Student: What surface does the binder cover on this target, a gamma-glutamylcyclotransferase AIG2-like domain-containing protein from Bacillota?

Target: MKKYYIAYGSNLNLEQMKMRCPDSKLIGTGMLNNYQLLFRSNNRHNAVATVEPCLGEKVPVGIFEISERDEKYLDIYEGFPNLYTKKHMTIHSQNIKDEAMVYVMNDGFDYGIPSQYYLNIIRQGYKDCHLDMKYLDNAVKEISEIVEEMEIKEKYPLGYKDIRP

Starting binder: EPEKYIPTVEGYKLVSYSAQKVKLEYTGEEVVGVVMTYENEKGEIKELVAFIFEEDLPTLEEQAKAKGAVYKESKKPVPQPPPQ

Tutor: It lies across the target's helical residues Met19, Tyr73, Ile76 and Tyr77, while its tail reaches a pocket around target Tyr8, Gly9 and Ser10. All structures and binding effects here come from computation, not experiment.

Student: Does Glu29His weaken or strengthen the binder's association with the target?

Tutor: It weakens it, in the prediction. Glu29 only grazes target Ile76, and histidine finds no lasting partner. Binder Phe51 also loses its packing against Ile76, so the cost may be indirect.

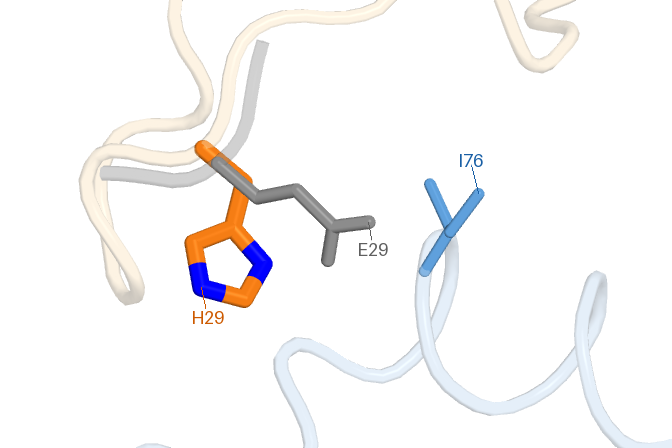
Glu29His beside target Ile76, with the old side chain gray, the new one orange and target residues blue. Throughout, dashed lines are the polar contacts of just the one model drawn; some don't hold up in repeat predictions, and the text doesn't count them.

Student: Is the binder improved by Leu60Phe?

Tutor: It appears not; predicted binding hardly changes. Neither side chain at this helix position makes steady contact with the target. We keep the starting sequence as the working design.

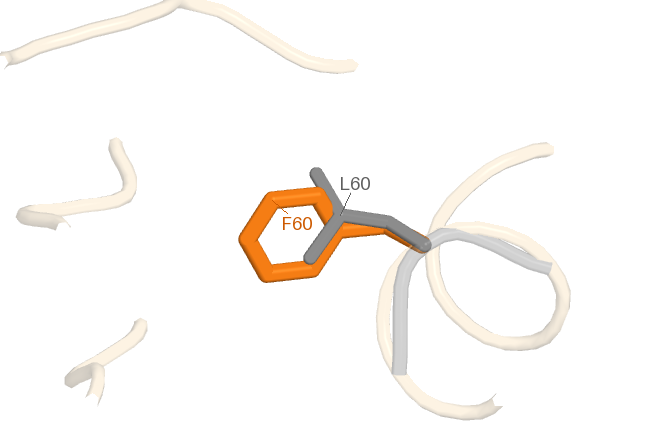
Leu60Phe, with no target residue close enough to draw.

Student: Is Ala50Gly with Glu55Lys an improvement over the working design?

Tutor: No, it's a predicted step backward. Glycine gives up alanine's packing on target Met19, and lysine breaks Glu55's salt bridge to target Arg69. Binder Asp56 loses its bridge there too. Either substitution could be responsible.

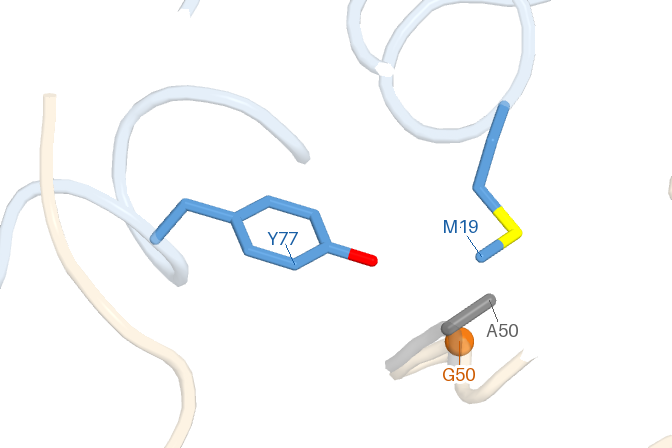
Ala50Gly with target Met19 and Tyr77.

Student: Claim: Ala50Arg makes a better binder. Agree or disagree?

Tutor: Agree, it's predicted to bind better. From the binder's third strand, arginine packs against target Met19 as alanine does, and adds a hydrogen bond to its backbone. The extra reach probably helps. Arg50 joins the working design.

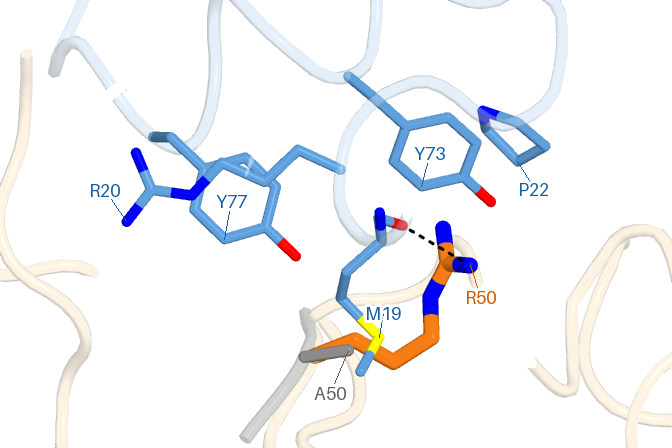
Ala50Arg with target Met19, Arg20, Pro22, Tyr73 and Tyr77.

Student: Do Leu24Met and Thr27Ser together strengthen or weaken the association?

Tutor: They weaken it, as modelled. Methionine still rests on target Ile76, but serine, lacking threonine's methyl group, only brushes target Gly79. Binder Phe51 also slips off Ile76. Looser packing may explain it, though this trial can't separate the substitutions.

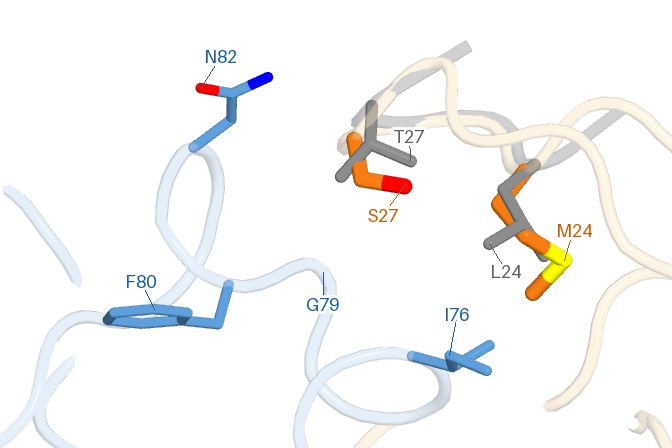
Leu24Met and Thr27Ser with target Ile76, Gly79, Phe80 and Asn82.

Student: Is the binder improved by Phe53Tyr?

Tutor: It appears not; predicted binding worsens sharply. Both rings pack against target Lys72, Tyr73 and Ile76. Tyrosine gains a hydrogen bond to the Lys72 backbone, but the backbone bond to Tyr73 disappears, as does packing by binder Lys4 and Phe51. Perhaps accommodating the hydroxyl shifts the binder.

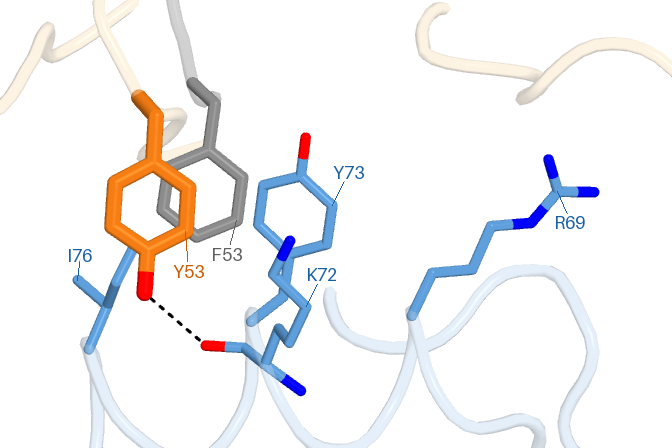
Phe53Tyr with target Arg69, Lys72, Tyr73 and Ile76.

Student: Is Pro82Phe an advance on the working design?

Tutor: Yes, a computed improvement. Proline in the binder's tail packs against target Tyr118. Phenylalanine keeps that contact and the backbone hydrogen bond to target Arg20, and also reaches target Gln16, Tyr117 and Ile121. Burying more surface plausibly outweighs the contacts lost elsewhere. Phe82 is carried forward.

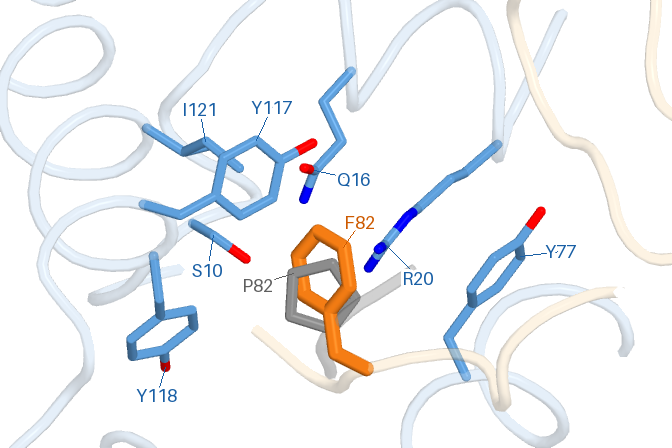
Pro82Phe with target Gln16, Arg20, Tyr117, Tyr118 and Ile121.

Student: Claim: Asp56Val with Gln84His binds better. Agree or disagree?

Tutor: Disagree; it's predicted to bind far worse. Valine can form neither Asp56's salt bridge to target Arg69 nor its hydrogen bond to target Tyr73. Histidine keeps much of Gln84's pocket network but loses the hydrogen bond to target Tyr5. Both losses could matter.

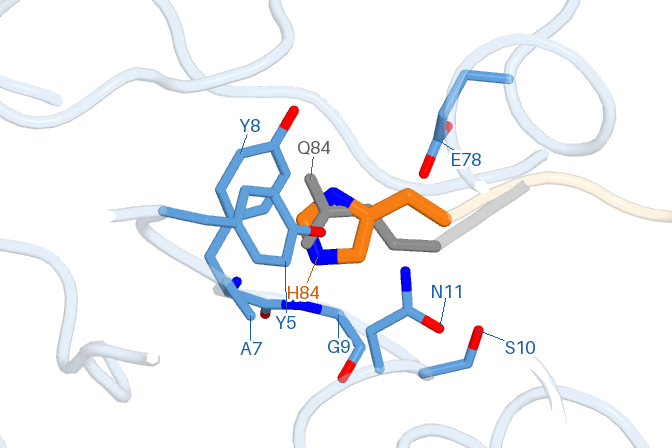
Gln84His with target Tyr5, Tyr8, Gly9, Ser10, Asn11 and Glu78.

Student: Does Glu3Lys weaken or strengthen the association?

Tutor: Neither, by prediction. Lysine removes a like-charge pairing with target Asp23, but lies against the positive target Arg69, where glutamate also packs. The effects may cancel, and Glu3 stays.

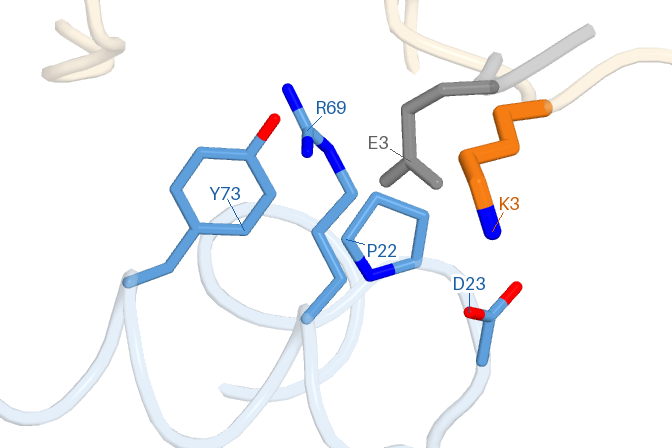
Glu3Lys with target Pro22, Asp23, Arg69 and Tyr73.

Student: Is the binder improved by Lys4Glu with Leu24Gln?

Tutor: It appears not; modelled binding falls steeply. Glutamate loses Lys4's faint touch on target Pro22, and polar glutamine gives up leucine's packing on target Ile76. Binder Arg50 also loses its hydrogen bond to target Met19. Uncovering the hydrophobic Ile76 is a plausible cost, but neither substitution is tested alone.

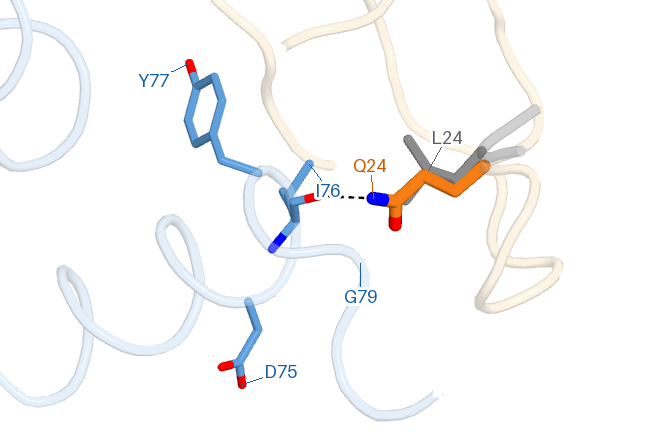
Leu24Gln with target Asp75, Ile76, Tyr77 and Gly79.

Student: Is Lys4Tyr with Arg50Lys an improvement over the working design?

Tutor: Yes, a predicted improvement. Where Lys4 scarcely meets the target, tyrosine packs against its Pro22, Asp23, Arg69 and Tyr73 and hydrogen-bonds to its Asp70. Lys50 keeps arginine's hold on target Met19, though not on Pro22 or Tyr73. Binder Glu1 gains a salt bridge to Arg69 as Asp56 loses one. The credit belongs to the pair, and both enter the working design.

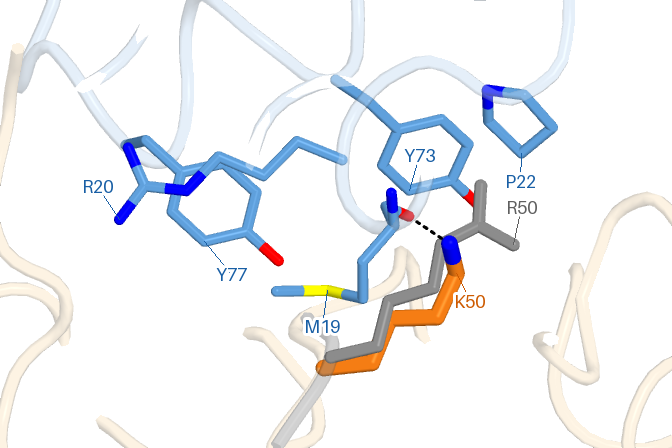
Arg50Lys with target Met19, Arg20, Pro22, Tyr73 and Tyr77.

Student: Claim: Lys50Trp makes a better binder. Agree or disagree?

Tutor: Disagree; predicted binding is about equal. Tryptophan packs on target Met19 without lysine's backbone hydrogen bond, suggesting that a large side chain can do without that bond or a charge. Lys50 stays.

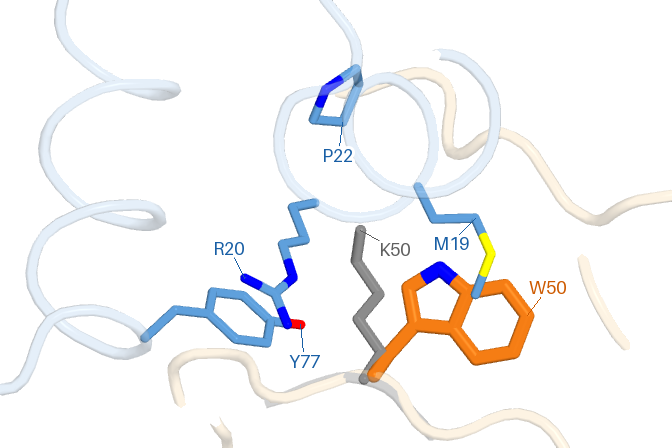
Lys50Trp with target Met19, Arg20, Pro22 and Tyr77.

Student: Do Glu1Ser and Lys50Pro strengthen or weaken the association?

Tutor: They're predicted to weaken it. Serine loses Glu1's salt bridge to target Arg69. Proline still touches target Met19 but lacks lysine's hydrogen bond, and it generally suits strands poorly. Either change might account for the decline.

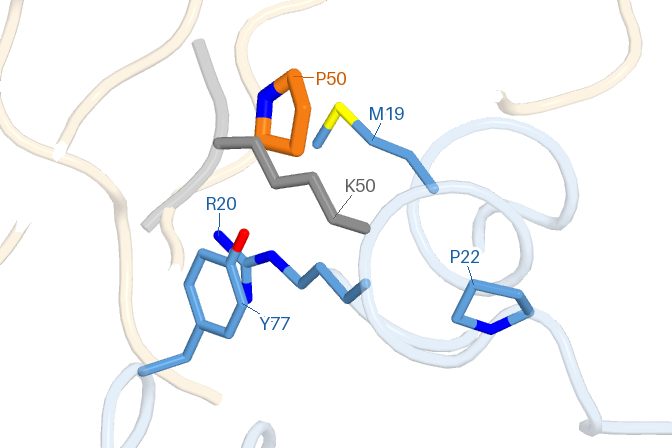
Lys50Pro with target Met19, Arg20, Pro22 and Tyr77.

Student: Is the binder improved by Tyr4Asp?

Tutor: It appears not; computed binding worsens. Aspartate only skims target Pro22, abandoning the ring's broad packing and its hydrogen bond to target Asp70. A short, negative side chain probably fits poorly near target Asp23 and Asp70, which supports a real contribution from Tyr4.

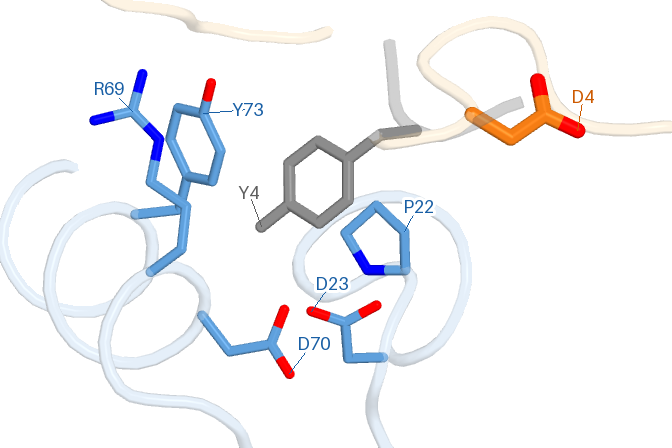
Tyr4Asp with target Pro22, Asp23, Arg69, Asp70 and Tyr73.

Student: Is Lys50Ala an advance on the working design?

Tutor: No, the prediction is a step backward. Restoring alanine loses both the packing and the hydrogen bond at target Met19, leaving a glancing contact with target Tyr77. Given the arginine and tryptophan results, size seems to matter here.

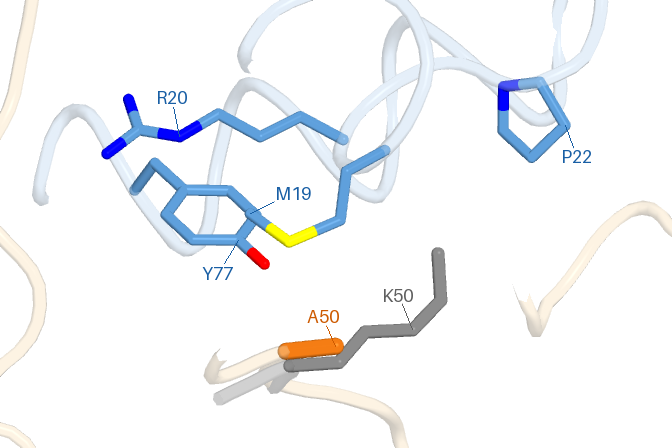
Lys50Ala with target Met19, Arg20, Pro22 and Tyr77.

Student: Claim: Gln84Arg binds better. Agree or disagree?

Tutor: Disagree; it's expected to bind worse. Glutamine hydrogen-bonds to target Tyr5 and the backbones of target Tyr8 and Gly9, while its own backbone bonds to target Ser10, Glu78 and Tyr118. Arginine loses all of this and merely brushes target Asn46. Its length or charge may exclude it from the pocket.

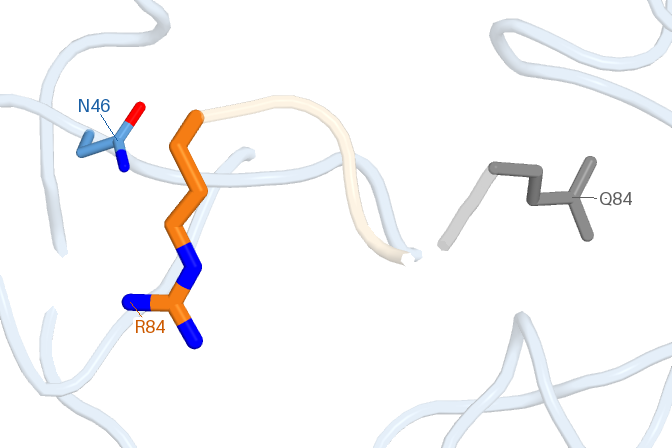
Gln84Arg near target Asn46, with the old binder laid onto the new pose.

Student: Which design comes out best overall?

Tutor: The one carrying Lys4Tyr, Ala50Lys and Pro82Phe. It's predicted to bind far better than the start, with a confidently modelled interface.

Final binder: EPEYYIPTVEGYKLVSYSAQKVKLEYTGEEVVGVVMTYENEKGEIKELVKFIFEEDLPTLEEQAKAKGAVYKESKKPVPQPFPQ

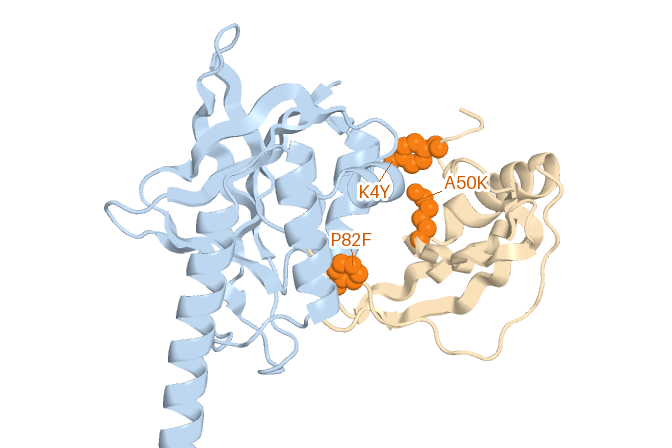
The final complex, with the target pale blue, the binder pale orange and side chains that differ from the start as orange spheres.

Student: So what does this target want from a binder?

Tutor: The predictions favor an aromatic ring at binder position 4, near target Pro22 and Asp70, and a large side chain at 50, such as lysine, arginine or tryptophan, against target Met19. They favor phenylalanine at 53, beside target Tyr73 and Ile76, and at 82, against target Tyr118 and Ile121, with glutamine at 84 filling the pocket.

Paired substitutions suggest, less firmly, keeping binder Leu24 on target Ile76, Thr27 against target Gly79, and acidic residues at 1, 55 and 56 for the region of target Arg69 and Tyr73. The predictions argue against aspartate at 4, histidine at 29, small residues at 50, tyrosine at 53 and arginine at 84.